User: A lone tyrosine stands among the strand residues of this site on bacterial holo-[acyl-carrier-protein] synthase. How does a 72-residue minibinder meet that surface?

Target: MIKGIGVDIVEIDRISQGLEKKVLHDKELEILEKFNGERRKKEFVAGRFSLKESLIKAFGEYIPLKKIAILNNEIGKPYIIEESKEYLFKKFGKKNIHISISHEKHYVVTMVVIEEVE

Starting binder: SMTLEEIRRAAARALGDLAELMRSLGYPPEEIRANVENMMTMLARWLKERNPGVSADKLQRIIQEEARRALQ

Here is the predicted structure of the unmutated complex.
Amino acid sequence: MIKGIGVDIVEIDRISQGLEKKVLHDKELEILEKFNGERRKKEFVAGRFSLKESLIKAFGEYIPLKKIAILNNEIGKPYIIEESKEYLFKKFGKKNIHISISHEKHYVVTMVVIEEVE
Amino acid sequence: SMTLEEIRRAAARALGDLAELMRSLGYPPEEIRANVENMMTMLARWLKERNPGVSADKLQRIIQEEARRALQ
């Protein structure tokens, strides 16, 4: 059963300097530091900010953005790390959380779908 | 603000990804349609707020077209 849905769209060029320090989990900051271009950094921050906004919308409550880390697996699929899932489950109960992030030239589109377990 | 083409692609991505996910999870068509319709409402509000110069009727038509494609 679908518990909640969130969608968000962020224009990449509107990402302000310093937003990463307010939005990114430490593990995401480590990844950000490895990028060699400011455009690539803006795209990364935009994606994570948008996805975390979608997560808040799907749960219907505020979530501290820096508590959530989204990494990519070997085929590039985004996933929420176990530490962050444990935080969410303690607060909201166990859920199936599905995430999607799509980059376009000028914006990113994200979606979160939350299912009740059972 | 977004161009109309960017708005269409964003709607197509969001609505298409939702429908595809629900199909992969085995949801019946009527439930997929209900959730796609809910997302259409969310997108209409969100896109209107971010693109005040685009008429609500035009946004609605774009969103409806992309929802129809997503539900095929």
């Amino acid at each position: 059963m679908i518990k909640g849905i969130g969608v968000d769209i962020v224009e990449i060029d509107r990402i302000s300097q310093g937003l990463e320090k307010k939005v990114l989990h430490d593990k995401e900051l480590e990844i950000l530091e490895k990028f060699n271009g400011e455009r690539r950094k803006k795209e990364f921050v935009a994606g994570r900010f948008s996805l975390k906004e979608s997560l808040i919308k799907a749960f219907g409550e505020y979530i501290p953005l820096k508590k959530i880390a989204i990494l990519n697996n070997e085929i590039g699929k985004p996933y929420i790390i176990e530490e962050s899932k444990e935080y969410l489950f303690k607060k909201f109960g166990k859920k199936n959380i599905h995430i999607s992030i799509s980059h376009e030239k000028h914006y990113v589109v994200t979606m979160v779908v939350i299912e009740e377990v059972e | 603000s977004m161009t109309l083409e960017e708005i269409r692609r964003a709607a197509a991505r969001a609505l298409g990804d939702l429908a595809e996910l629900m199909r992969s999870l085995g949801y019946p068509p009527e439930e997929i349609r209900a959730n796609v319709e809910n997302m259409m409402t969310m997108l209409a509000r969100w896109l209107k707020e971010r693109n005040p110069g685009v008429s609500a009727d035009k946004l609605q038509r774009i969103i409806q077209e992309e929802a129809r494609r997503a539900l095929q």

Advisor: The binder's first helix runs from that tyrosine, the target's Tyr107, to its His98, while the second covers the target's mostly hydrophobic strand from Ile5 to Ile9. All structures here are computed, so every effect on binding is a prediction, not a measurement.

User: Does the binder bind better with isoleucine in place of Asn38?

Advisor: Yes, it is predicted to. Asn38, on the second helix, has no lasting target contact, whereas isoleucine rests against the target's Ile5, probably extending the hydrophobic interface. The binder's Asp17 also gains a hydrogen bond to target Ser102. This change is carried forward.

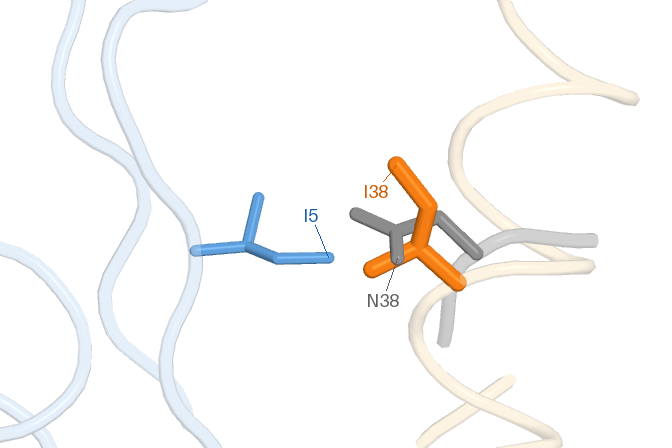
Isoleucine (orange) in place of Asn38 (gray), with the target's Ile5 (blue). Dashes in these pictures mark polar contacts in a single prediction; the description keeps to bonds found in a majority of the models.

User: Does serine in place of Asp17 gain or lose affinity against the best design so far?

Advisor: Neither; predicted affinity is conserved. This first-helix position loses hydrogen bonds to the target's Ser100 and Ser102 but still touches its Met111, suggesting those bonds add little. Asp17 stays.

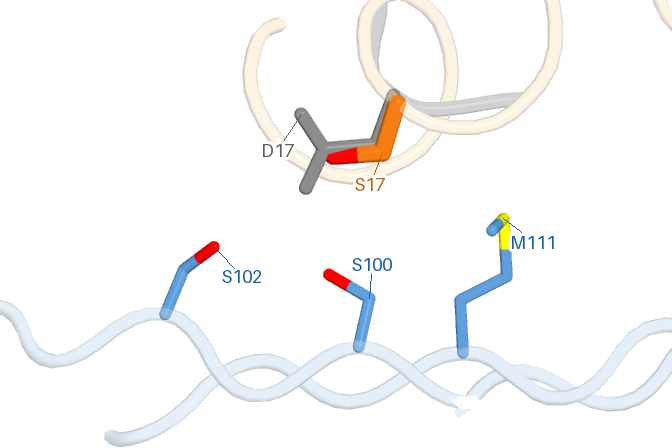
Serine in place of Asp17, with target Ser100, Ser102 and Met111.

User: Do lysine in place of Ala10, threonine in place of Arg13 and leucine in place of Met42 weaken or strengthen binding?

Advisor: They greatly weaken predicted binding, leaving no reliable pose. Ala10 lies against the target's Tyr107, where lysine may not fit, but the changes cannot be judged separately.

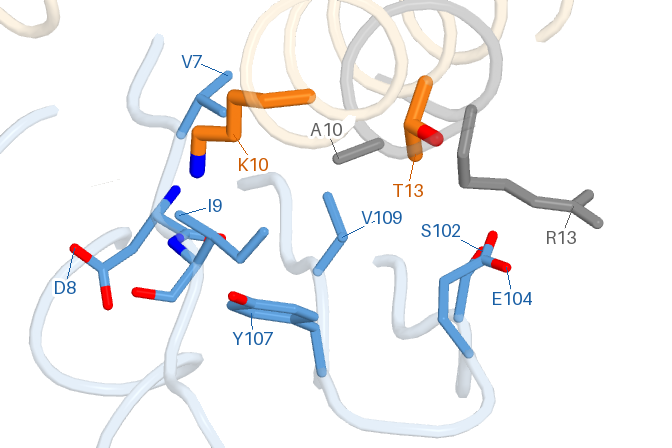
Lysine and threonine in place of Ala10 and Arg13, with target Ser102 and Tyr107.

User: Would serine in place of Arg9, tyrosine in place of Ala10 and aspartate in place of Leu21 hurt the binder's grip?

Advisor: Yes, severely, in the prediction, and the binder has no dependable placement. Arg9's salt bridge to target Glu104 and Leu21's packing against target His98 and Val113 are plausible losses, and tyrosine may add crowding.

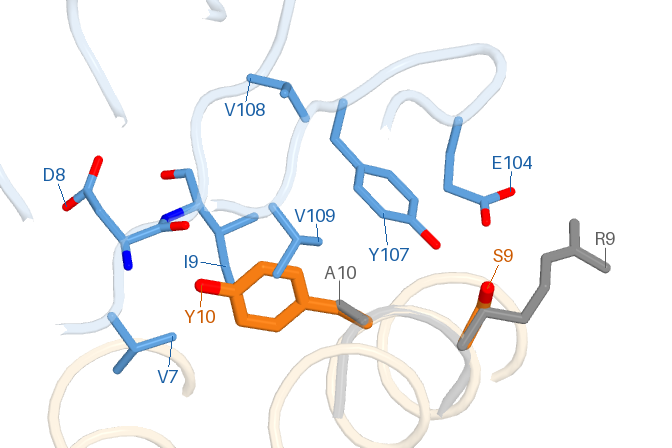
Serine and tyrosine in place of Arg9 and Ala10, overlaid on the earlier pose with target Glu104 and Tyr107.

User: Does arginine in place of Gln64 improve binding, or is it a liability?

Advisor: Neither; it is predicted to be neutral. Neither side chain holds a target contact from this third-helix position, and Gln64 stays.

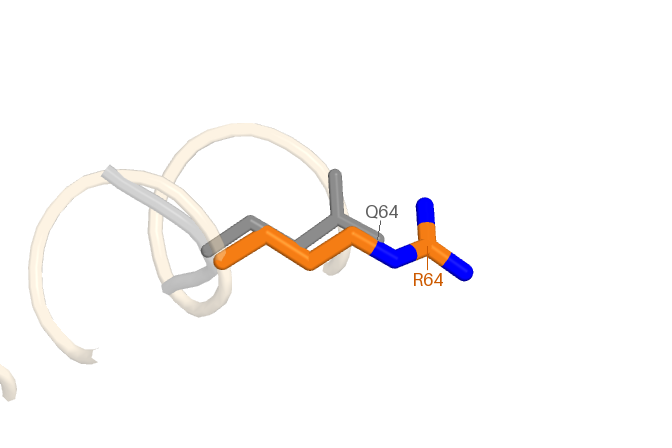
Arginine in place of Gln64, with no target residue nearby.

User: Is binding better with phenylalanine in place of Leu25, asparagine in place of Met42 and lysine in place of Trp46?

Advisor: No, predicted binding is about the same, so none is kept. Phenylalanine still meets target His98, while asparagine gives up most of Met42's packing. Lysine and the binder's Arg50 form salt bridges with target Asp8, perhaps compensating, although lysine also approaches the target's like-charged Lys57.

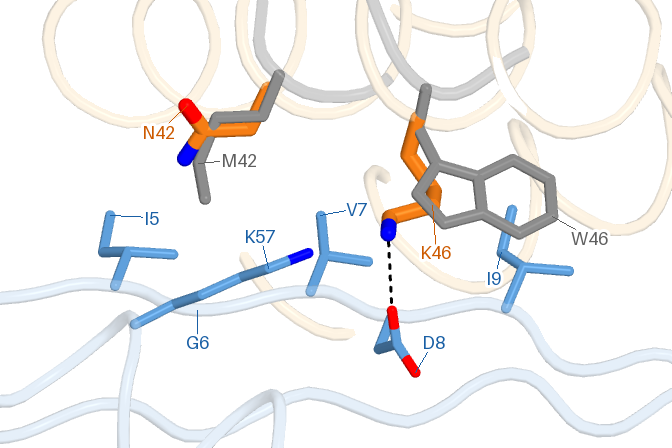
Asparagine and lysine in place of Met42 and Trp46, with target Ile5 through Ile9 and Lys57.

User: Does alanine in place of Asn35 gain or lose affinity?

Advisor: It loses a great deal of predicted affinity. Asn35, on the second helix, sits against the target's Ile2; alanine only grazes its Ile5. The binder's Met22 also leaves target Ile2, so asparagine may help seat this end.

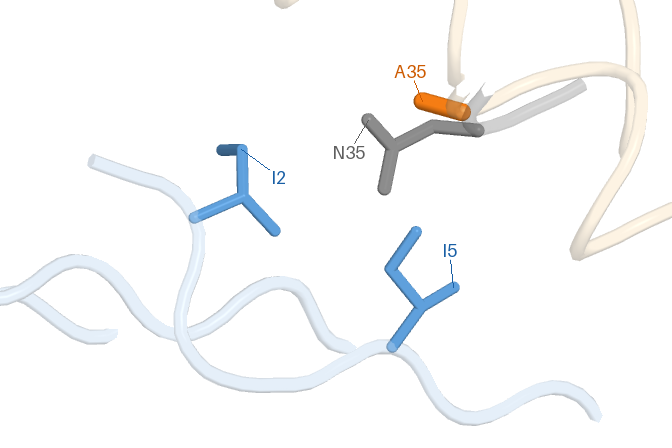
Alanine in place of Asn35, with target Ile2 and Ile5.

User: Do lysine in place of Glu6, tryptophan in place of Asn35 and isoleucine in place of Met42 weaken or strengthen binding?

Advisor: They sharply weaken modelled binding. Glu6's backbone hydrogen bond to target Tyr107 disappears. Met42 spans the target's Ile5, Gly6, Val7 and Lys57, but isoleucine reaches only Ile5. Tryptophan touches target Ile2 and Ile5, and no single change can be blamed.

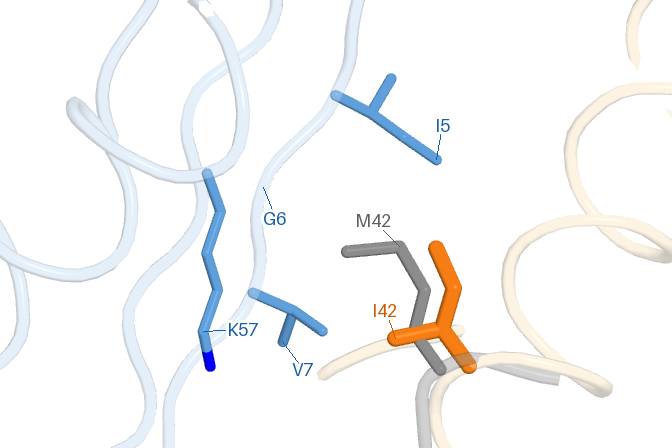
Isoleucine in place of Met42, with target Ile5, Gly6, Val7 and Lys57.

User: Would proline in place of Leu18, arginine in place of Met42 and glutamate in place of Arg50 hurt the grip?

Advisor: Yes, binding is expected to be far weaker, with no trustworthy pose. Proline may disrupt the first helix where Leu18 meets target Ile5 and Met111, and arginine could repel target Lys57.

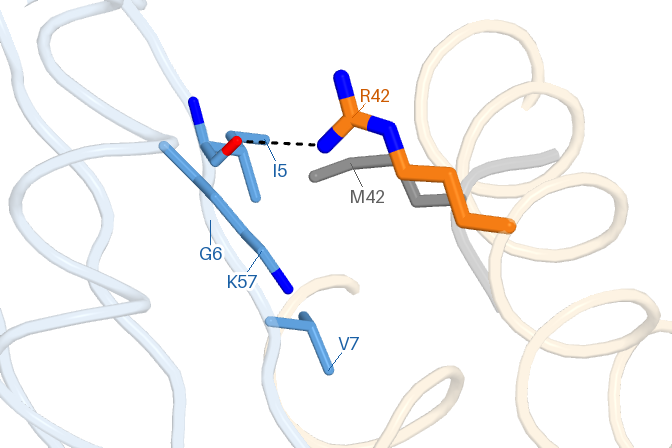
Arginine in place of Met42, with target Ile5, Gly6, Val7 and Lys57.

User: Are tyrosines in place of Met2 and Leu25, with methionine in place of Leu43, an improvement or a liability?

Advisor: Neither; the computed effect is neutral, and they are not kept. The pose differs, however: binder position 2 moves from the target's Ile9 and Tyr107 to its Ile2 and Glu115, across the site. Similar outcomes can conceal different interfaces.

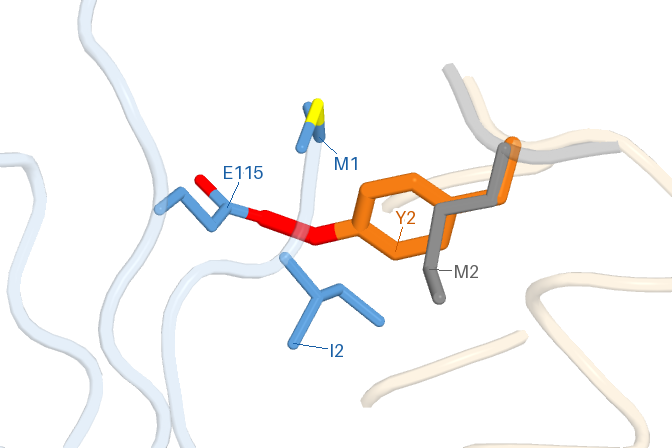
Tyrosine in place of Met2, with target Met1, Ile2 and Glu115 and the old binder overlaid on the new pose.

User: Does the binder bind better with arginine in place of Glu6?

Advisor: No, it is predicted to bind far worse. Arginine gains a salt bridge to target Glu11 but loses the backbone hydrogen bond to target Tyr107, as lysine does. A long, positive side chain may shift the start of the first helix.

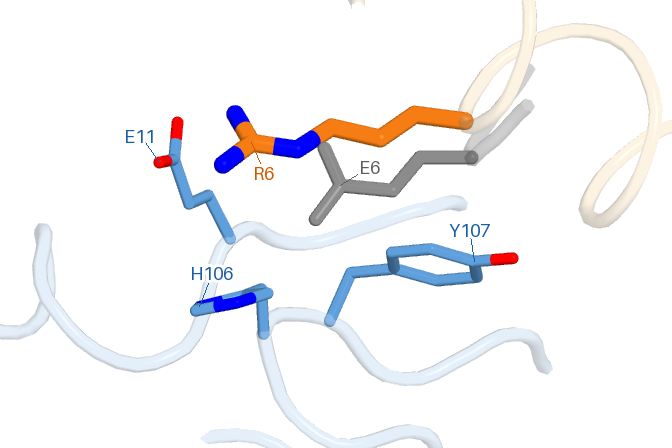
Arginine in place of Glu6, with target Glu11, His106 and Tyr107.

User: Is affinity gained or lost with glycine in place of Leu25, asparagine in place of Met39 and lysine in place of Met42?

Advisor: Much predicted affinity is lost, and no clear pose emerges. The original side chains cover the target's His98, Met111 and Ile5 through Val7, so removing that hydrophobic surface all at once is a likely cause.

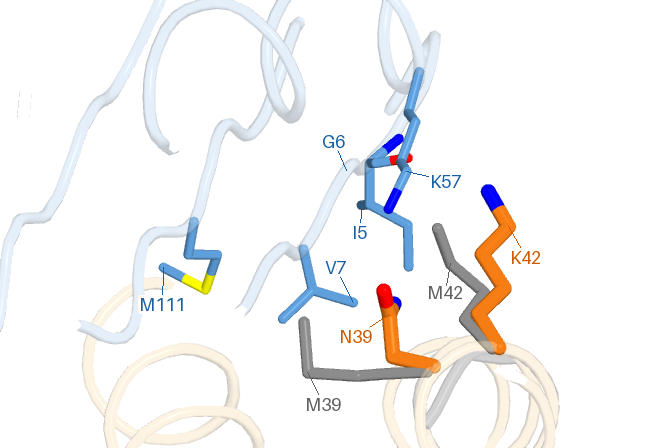
Asparagine and lysine in place of Met39 and Met42, overlaid on the earlier pose with target Val7, Lys57 and Met111.

User: Does phenylalanine in place of Leu25, alone, weaken or strengthen binding?

Advisor: It greatly weakens predicted binding and leaves the pose uncertain. Leucine rests against target His98, but so does phenylalanine in the earlier, neutral combination. The contacts do not explain the difference.

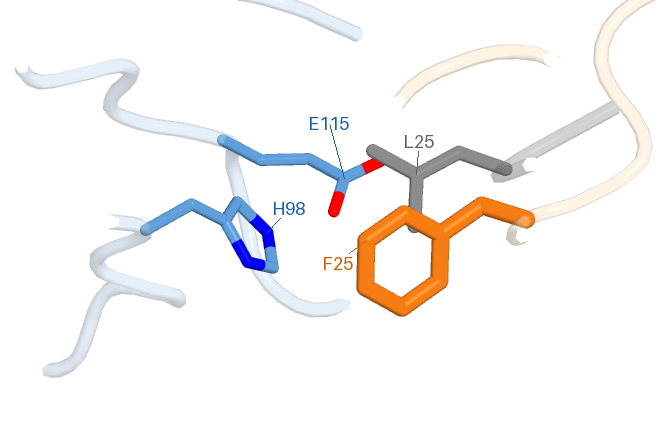
Phenylalanine in place of Leu25, with target His98 and Glu115.

User: Would isoleucine in place of Trp46, leucine in place of Arg50 and alanine in place of Arg68 hurt the grip?

Advisor: No, they are predicted to improve it. On the second helix, isoleucine adds target Val7 to tryptophan's contact with target Ile9. Leucine also reaches that Ile9 and removes a positive charge near target Arg14. Binder position 68 holds no target contact either way. Better packing and less repulsion probably help, though no change is isolated. All three join the best design so far.

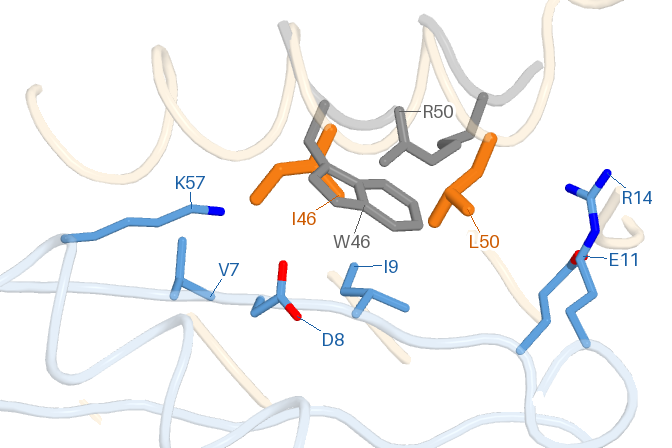
Isoleucine and leucine in place of Trp46 and Arg50, with target Val7, Ile9 and Arg14.

User: Does asparagine in place of Met2 improve binding, or is it a liability?

Advisor: Neither; it is modelled as neutral. This loop position loses its packing against target Ile9 and Tyr107, perhaps offset by new hydrogen bonds from binder Glu6 and Asn51 to target His106 and Tyr107, respectively. Met2 stays.

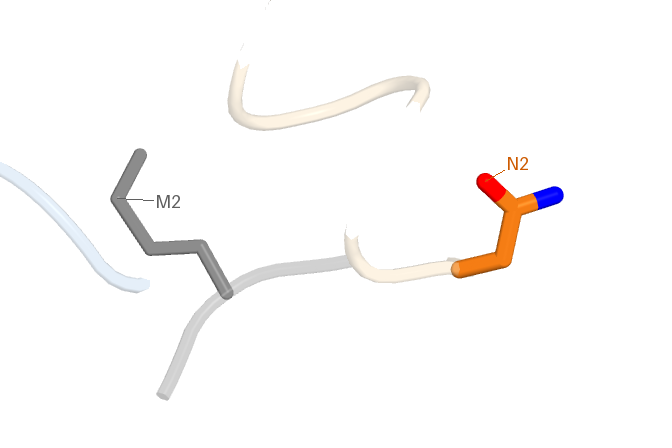
Asparagine in place of Met2, with the old binder overlaid on the new pose and no target residue nearby.

User: Is binding better with histidine in place of Met39, glutamate in place of Asp57 and isoleucine in place of Leu59?

Advisor: No, predicted binding is worse. Histidine keeps methionine's contacts with the target's Val7 and Met111 and adds its Ile5, but a polar ring may suit that greasy patch poorly. The third-helix changes lack lasting target contacts, yet could matter indirectly.

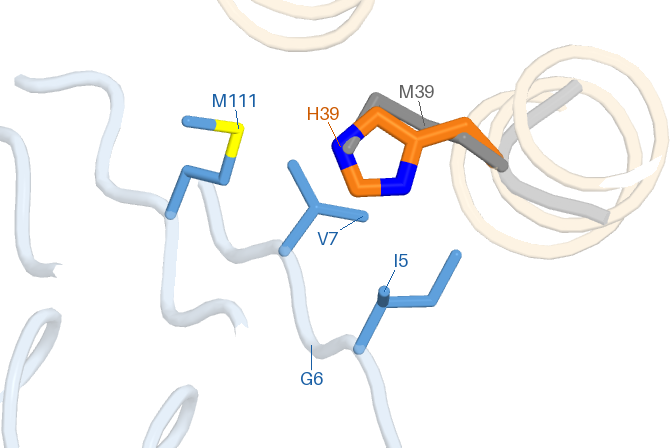
Histidine in place of Met39, with target Ile5, Val7 and Met111.

User: Is affinity gained or lost with glutamine in place of Glu6, arginine in place of Met39 and leucine in place of Ile46?

Advisor: Computed affinity falls steeply, without a credible pose. Burying arginine against target Val7 and Met111 could be costly, though disturbing Glu6 at target Tyr107 or Ile46 at target Val7 and Ile9 may contribute.

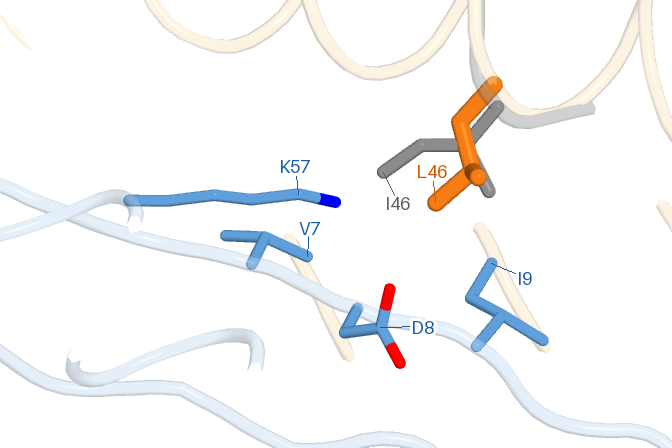
Leucine in place of Ile46, with target Val7 and Ile9.

User: Do alanine in place of Met39 and arginines in place of Leu50 and Gln64 weaken or strengthen binding?

Advisor: Neither; predicted binding is steady, and none is kept. Alanine only brushes target Ile5 and Val7, Arg50 trades packing against target Ile9 for a hydrogen bond to its backbone, and Arg64 stays unengaged. A new salt bridge from binder Arg13 to target Glu104 may offset the lost packing.

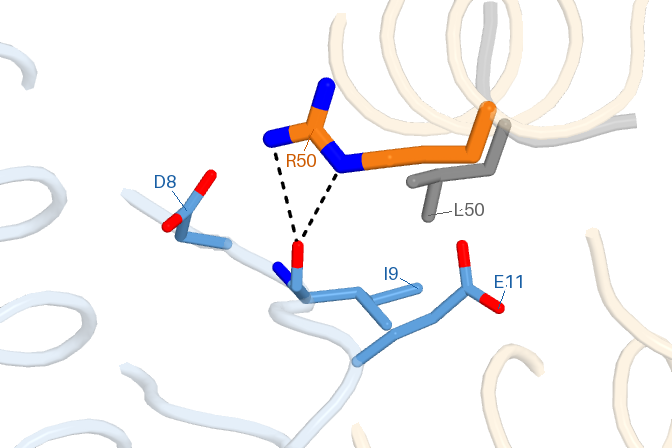
Arginine in place of Leu50, with target Asp8, Ile9 and Glu11.

User: Would phenylalanine in place of Leu21, glycine in place of Leu25 and aspartate in place of Tyr27 hurt the grip?

Advisor: Yes, predicted binding is far weaker. Phenylalanine retains Leu21's contacts, but glycine lets go of target His98. In the loop, Tyr27 nestles against the target's Met1, Ile2 and Glu115, hydrogen bonding to that glutamate and Met1's backbone. Aspartate loses all this and probably repels the glutamate.

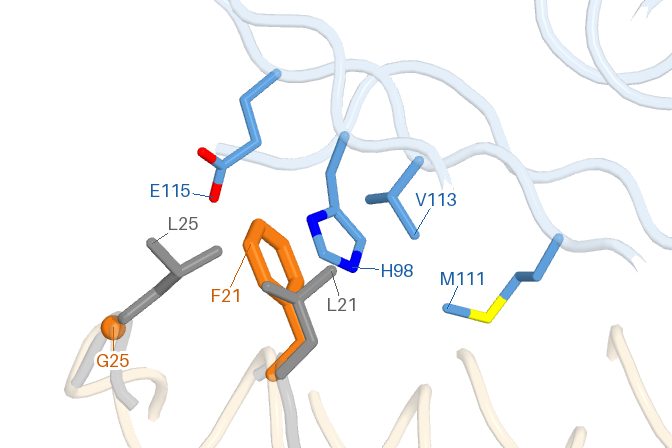
Phenylalanine and glycine in place of Leu21 and Leu25, with target His98, Val113 and Glu115.

User: Which design is best overall, and what does this target want?

Advisor: The best has isoleucines in place of Asn38 and Trp46, leucine in place of Arg50 and alanine in place of Arg68. It is predicted to bind far better than the start, with a confidently modelled interface.

Final binder: SMTLEEIRRAAARALGDLAELMRSLGYPPEEIRANVEIMMTMLARILKELNPGVSADKLQRIIQEEAARALQ

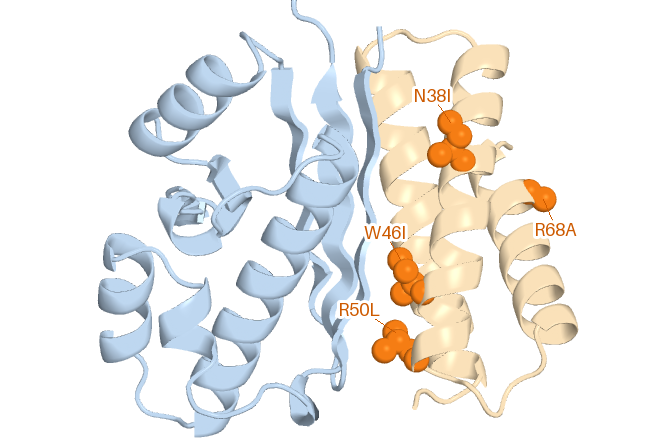
The final complex, with the target pale blue, the binder pale orange and changed side chains as orange spheres.

The predictions favor aliphatic side chains at binder positions 38, 46 and 50, joining Met39, Met42 and Leu43 over the target's Ile5, Val7 and Ile9. Only Ile38's benefit is isolated, and positions 39, 42 and 50 accept some substitutions in combination.

They also favor keeping the binder's Glu6 and small Ala10 at target Tyr107, Arg9 opposite target Glu104, leucines at 18, 21 and 25 against the strands, and Tyr27 and Asn35 near target Ile2. The binder's Met2, Asp17 and Gln64 appear more forgiving.

The clearest things to avoid in the binder are arginine at 6, alanine at 35 and phenylalanine alone at 25. Combined changes also argue against proline within the first helix, charges at 21, 39 or 42, and an acid facing the target's Glu115.